Substitutions in a minibinder against an ArsR-type helix-turn-helix protein

The target was an HTH arsR-type domain-containing protein from Pseudomonadota, possibly a single domain of it: MRADTAAAGFAAMGSEARLSVLRTLVRAGEEGLIVGHIQARTGIAPSTLNHHLRSLSEAGLIIQERDGRSVINRANYVQLEALAGFILSECCADAESKAVTHG

The starting design was a minibinder of 83 residues: GLSEKEREEVLEIVLERLENYEGGEEEIYDFFKEQLEELLPGDEDAYDDFYYIFIVAMEKAEEFDISKIADLIREAYDEYYNQ

The two are predicted to dock like this:
């Protein structure tokens, strides 16, 4: 993952409200949620929620897909795993010569 | 951004055109996008606001009934801007 992509991803989740929306979708699993269910679970006002979803989508953290009359929102789990991996990549590379095991 | 008068005018034009919509359920999002592209050229924020409003209305619709969808769009519009 490129550093600029990682920075955009972290910036998009860098508010408590946007992180709450993202985690709501993460907990929903692969099935995802329609917008009405996200609103009900988060209590976030419609216009504010729309702007959060736009920011998360533009950063690639969520995926929106049409299913009939509905638009389904899902967390992009592959991207989220890549962001976590980017942070932890090269763990301890400049530390002392002893190997460090993370499990 | 749009003034309140401007966005109300856009809403009324879309709802008037929706009354004459003859497409199916599968094409209605294409219809919405076409209206927004025509009425809001280059205004990504207003486009995104209206598109979200239409999504909310369609999610609440129990059946594909143009008159009921129009009512739901007005309701979602009011909720969006009167928060």
């Amino acid at each position: 993952m490129r550093a600029d992509t990682a920075a955009a991803g972290f910036a998009a989740m860098g508010s408590e409200a946007r992180l709450s929306v993202l985690r709501t979708l993460v907990r929903a699993g692969e099935e995802g949620l329609i917008v009405g269910h996200i609103q009900a679970r988060t209590g976030i006002a419609p216009s504010t929620l729309n702007h959060h979803l736009r920011s998360l989508s533009e950063a690639g953290l969520i995926i929106q897909e049409r299913d009939g009359r509905s638009v389904i929102n899902r967390a992009n789990y592959v991207q989220l795993e890549a962001l976590a991996g980017f942070i932890l990549s090269e763990c301890c590379a400049d530390a002392e010569s002893k190997a460090v095991t993370h499990g | 951004g749009l003034s309140e008068k401007e966005r109300e005018e856009v809403l009324e034009i879309v709802l008037e055109r929706l009354e004459n919509y003859e497409g199916g359920e599968e094409e209605i999002y294409d219809f919405f996008k076409e209206q927004l592209e025509e009425l809001l050229p280059g205004d990504e924020d207003a486009y995104d606001d209206f598109y979200y409003i239409f999504i909310v209305a369609m999610e609440k619709a129990e059946e594909f009934d143009i008159s009921k969808i129009a009512d739901l769009i007005r309701e979602a519009y009011d909720e969006y801007y009167n928060q």

The site had a mostly helical part and a strand-and-loop part. In the first, binder helix 3 lay against target I34, V35, G36, P46, N50 and R54, while helix 4 and the tail reached target A45, P46, S47 and N50. In the second, target R66, R69 and V71 met binder helices 2 and 3 and the loop that followed.

Every structure described here was a computed model, and every binding outcome a prediction drawn from such models. Each round was built on, and compared with, the best design so far, called the parent.

Round 1. I55Y replaced a helix 3 isoleucine that rested on target V71. Against the parent, predicted binding was far weaker. The variant could not be placed on the target with confidence, perhaps because tyrosine was too bulky for the space beside V71. I55 was kept.

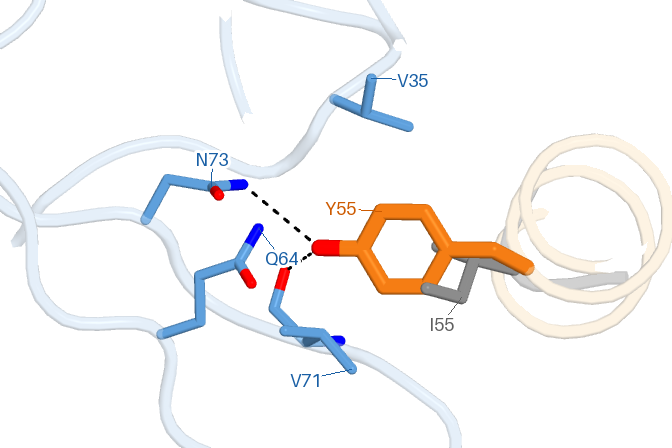
I55Y near target V35, Q64, V71 and N73, with the old side chain in gray, the new one in orange and target residues in blue. In every panel, a dashed line is a polar contact in that particular model; some don't hold up in repeat predictions, and the text doesn't count them.

Round 2. E63S, Y80N and Q83M were made together. Loop residue E63 grazed target R69, and Q83 in the tail touched target A45 and P46. Y80, in helix 4, covered target P46, S47 and N50 and hydrogen-bonded to N50. Here the substitutions sharply lowered predicted binding and were dropped. No reliable complex emerged. Losing the broad tyrosine ring was a plausible cause, although this round did not isolate it.

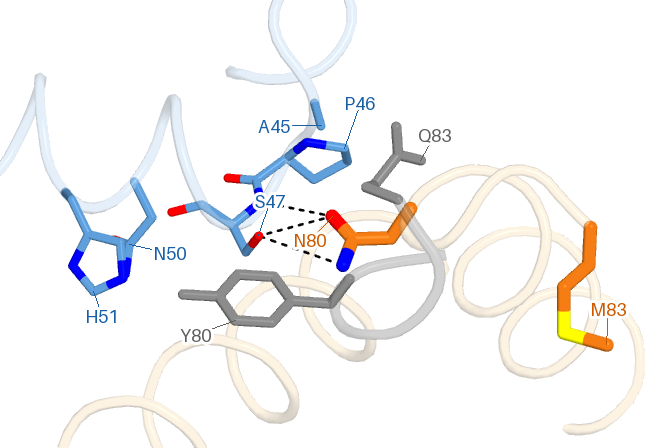
Y80N and Q83M beside target A45, P46, S47, N50 and H51.

Round 3. E62G removed a loop side chain at a position that only brushed target R69. Predicted affinity stayed about level with the parent, which was retained. G62 made a backbone hydrogen bond to R69 while binder A61 lost its own, so the two changes probably cancelled.

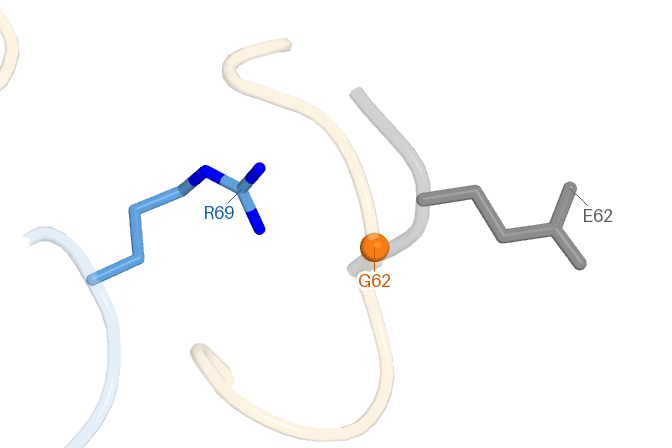
E62G beside target R69.

Round 4. E44Q and E59W in helix 3 were combined with Y80L. E44 had scarcely met target R54, whereas E59 lay against target I34 and V35 and hydrogen-bonded to the backbone of V35 and G36. Y80 covered the target's P46 patch. Compared with the parent, modelled binding was much weaker, and the set was discarded. The binding mode was uncertain. Tryptophan cannot accept backbone hydrogen bonds as a carboxylate does, but the other substitutions could also have been responsible.

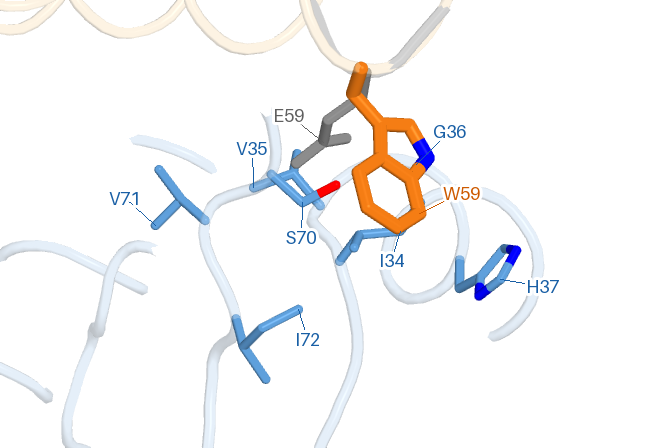
E59W laid onto the earlier design's pose, near target I34, V35, G36 and V71.

Round 5. Y80F removed only the hydroxyl from the tyrosine that hydrogen-bonded to target N50. This lowered predicted binding, and Y80 stayed. F80 still covered target P46, S47 and N50 but made no hydrogen bond, and binder D49 formed one to N50 instead. The hydroxyl therefore seemed to supply something that the replacement bond did not.

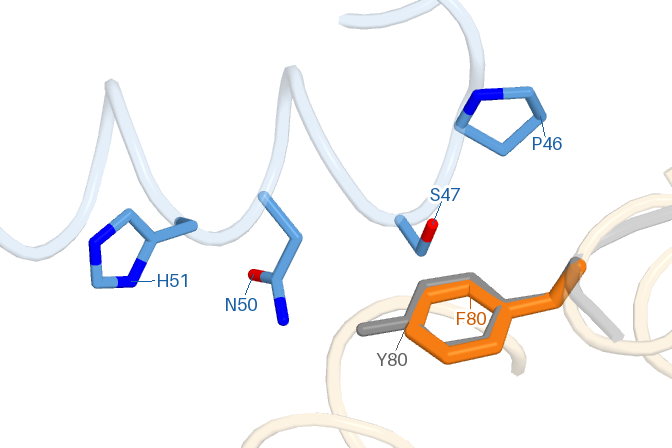
Y80F against target P46, S47, N50 and H51.

Round 6. F32Y, Y52F and Y80V came together. F32 in helix 2 had no lasting target contact, Y52 in helix 3 sat against target V35, P46 and N50, and Y80 shared the last two partners. Computed affinity decreased relative to the parent, so none was kept. Y32 made no lasting contact either, and F52 held the old ones, but V80 hardly reached target P46 and S47. Binder D49 again bonded to target N50, and binder Q83 left P46. The short valine was the likeliest cause, though not a proven one.

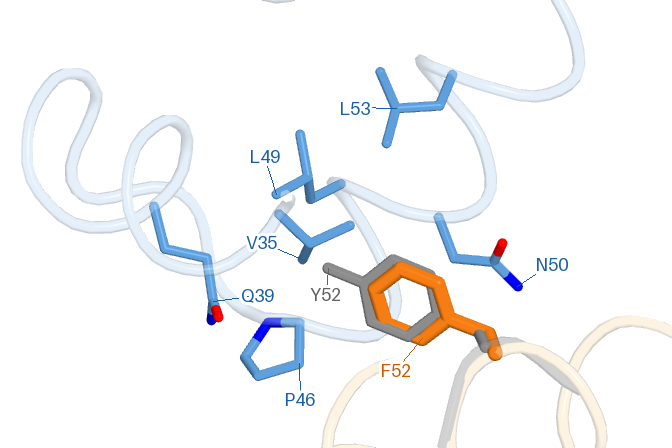
Y52F among target V35, Q39, P46, L49, N50 and L53.

Round 7. Y80I put a branched aliphatic side chain in place of the ring over target P46, S47 and N50. Predicted binding was far weaker than the parent's, and the substitution was rejected. The model gave no dependable placement. Hydrophobicity alone apparently could not stand in for a flat ring with a polar tip.

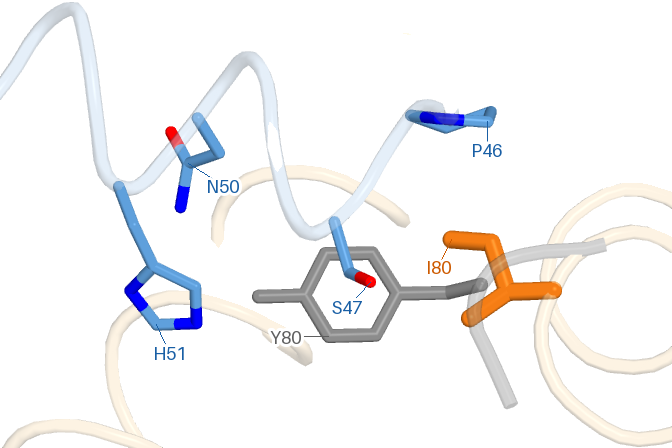
Y80I near target P46, S47, N50 and H51.

Round 8. Y52F and Y80V were now joined by E62D, changing both tyrosines on target P46 and N50 and the loop residue that skimmed target R69. Here predicted binding fell steeply, and the parent stood. Without a trustworthy complex, contacts could not explain why this set fared worse than that of round 6.

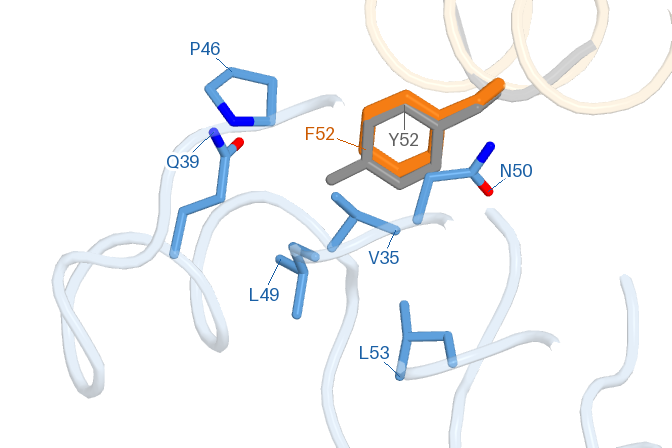
Y52F with target V35, Q39, P46, L49, N50 and L53.

Round 9. D48Y replaced a helix 3 aspartate that leaned on target R54 and made a backbone hydrogen bond to target N50. Predicted affinity increased, and the variant became the parent. Y48 kept both interactions, while binder Q83 lost its contact with target P46. An aromatic ring may offer arginine a broader surface and a cation–π interaction, though the contacts alone did not establish this.

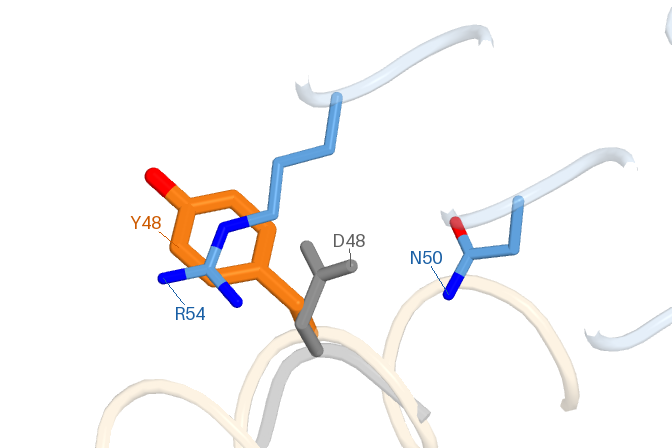
D48Y beside target N50 and R54.

Round 10. Y80R exchanged the ring on target P46, S47 and N50 for a long, positively charged side chain. Against the new parent, computed binding was far weaker, so Y80 remained. No convincing arrangement was found. Arginine can donate hydrogen bonds, but its flexibility and charge presumably suited this patch poorly.

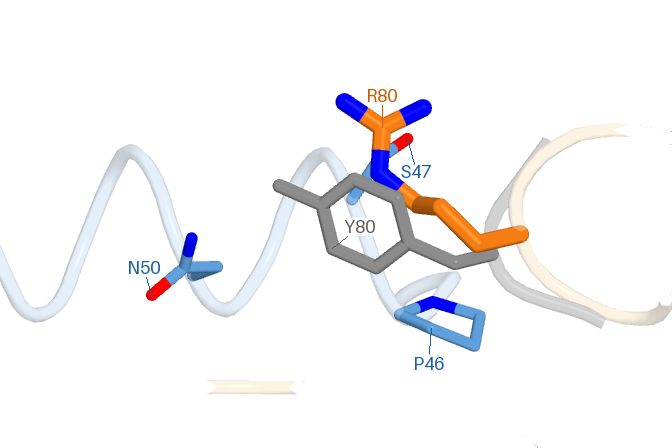
Y80R laid onto the earlier design's pose, with target P46, S47 and N50.

Round 11. Y52F, now alone, took the hydroxyl from the ring against target V35, P46 and N50. It raised predicted binding and was carried forward with D48Y. F52 had the same partners, and binder Q83 lost a hydrogen bond to target S47, so the contacts did not explain the gain. The result did suggest that Y52F had not been the liability in rounds 6 and 8.

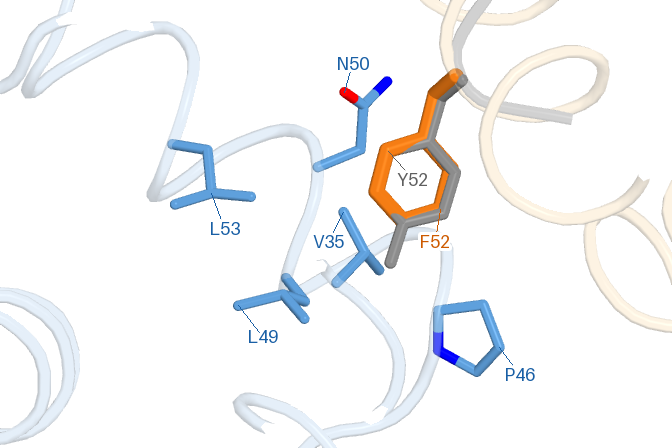
Y52F facing target V35, P46, L49, N50 and L53.

Round 12. E26D shortened a helix 2 residue that made a backbone hydrogen bond to target R66. Modelled affinity was essentially maintained, and the parent was unchanged. D26 made the same bond, which seemed indifferent to side-chain length.

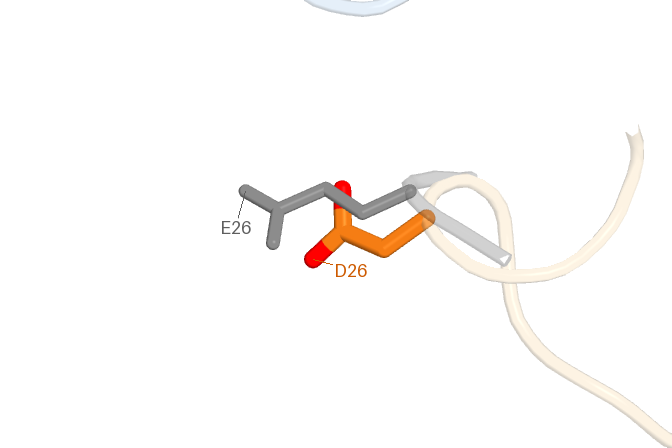
E26D, with no target residue close enough to be drawn.

Round 13. E25D shortened the neighbouring glutamate, which lay along target R69 and formed a salt bridge with it. Predicted binding was roughly equivalent to the parent's, and E25 was kept. D25 preserved both interactions, suggesting that either acid could reach the flexible arginine.

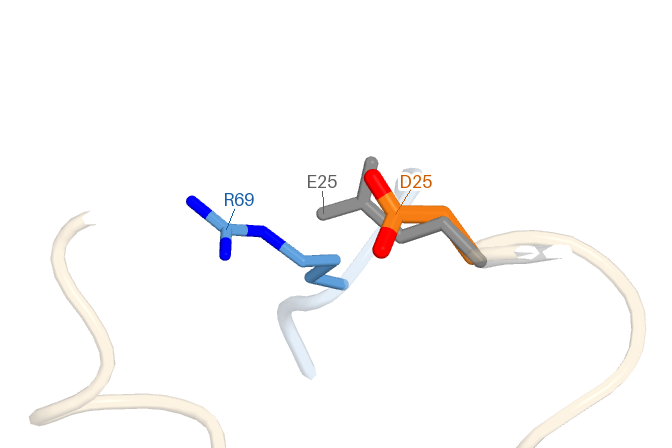
E25D beside target R69.

Round 14. E26D returned with Y29F and V56M. E26 had its backbone bond to target R66. Y29, also in helix 2, contacted target R66, R69 and V71 and hydrogen-bonded to the R69 backbone, while V56 in helix 3 only grazed target V35. Together the substitutions raised predicted binding, and all three entered the parent. M56 now reached target P46, F29 kept only its packing against R66 and R69, and D26 merely brushed target R66 and G68. Elsewhere, binder F52 gained target L49, binder I55 gained target V35, and binder E63 made a backbone hydrogen bond to R69. Fuller nonpolar packing along helix 3 may have outweighed the lost bonds, but no single substitution could be credited.

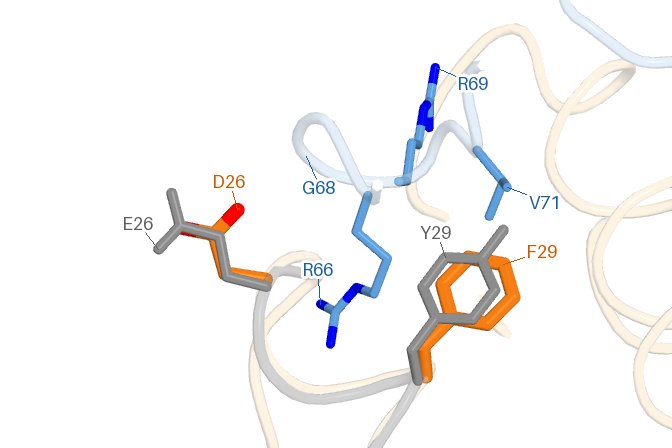
Y29F and E26D near target R66, G68, R69 and V71.

Round 15. F52Y restored the hydroxyl to the ring that now touched target V35, P46, L49 and N50. Expected affinity held about steady, and F52 stayed. Y52 gained a hydrogen bond to target Q39 and lost L49, possibly an even trade. Read with round 11, this suggested that the preference between the two rings depended on the surrounding residues.

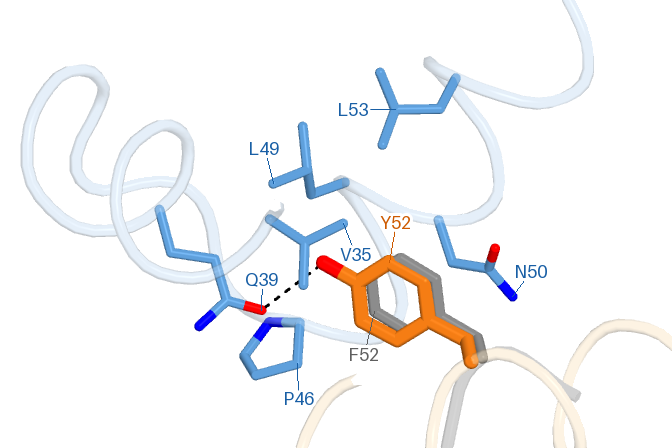
F52Y among target V35, Q39, P46, L49, N50 and L53.

Round 16. Y80S kept a hydroxyl but removed the ring that spanned target P46, S47 and N50. Against the parent, predicted binding was far weaker, and the variant was set aside. S80 made no persistent target contact. Binder D49 bonded to target N50, but binder Y48 and E63 lost their backbone hydrogen bonds, and F52 lost target L49. Serine was probably too short, and the loss of the ring appeared to loosen other parts of the interface.

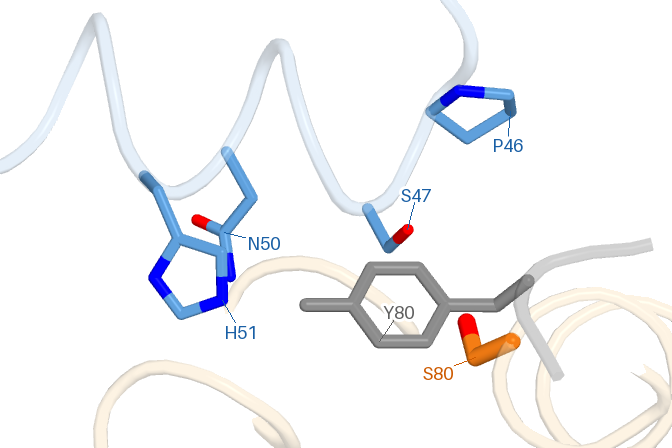
Y80S near target P46, S47, N50 and H51.

The best design overall came from round 14. It carried E26D, Y29F, D48Y, Y52F and V56M, had a confidently modelled interface, and was predicted to bind far better than the start.

Its sequence was: GLSEKEREEVLEIVLERLENYEGGEDEIFDFFKEQLEELLPGDEDAYYDFYFIFIMAMEKAEEFDISKIADLIREAYDEYYNQ

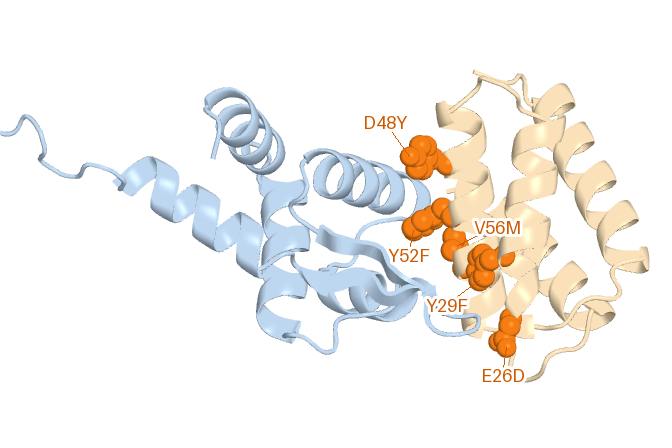
The whole final complex, with the target in pale blue, the binder in pale orange and side chains that differ from the start as orange spheres.

The predictions most consistently favored tyrosine at binder position 80, with its ring over target P46, S47 and N50 and a hydrogen bond to N50. On helix 3 they favored tyrosine over aspartate at 48, against target R54, and phenylalanine matched or beat tyrosine at 52, against target V35 and P46. Isoleucine at 55 and methionine at 56 filled out this nonpolar face, although M56, like F29 against target R66 and R69, was supported only as part of a group.

Around that core, the favored design kept E59 on the backbone of target V35 and G36, and paired acids with target arginines: D30 with R66, and E44 and D45 with R54. Either acid served at binder positions 25 and 26, and position 62 tolerated glycine. The predictions argued against tyrosine at 55, less conclusively against tryptophan at 59, and against every replacement tried for Y80, even phenylalanine.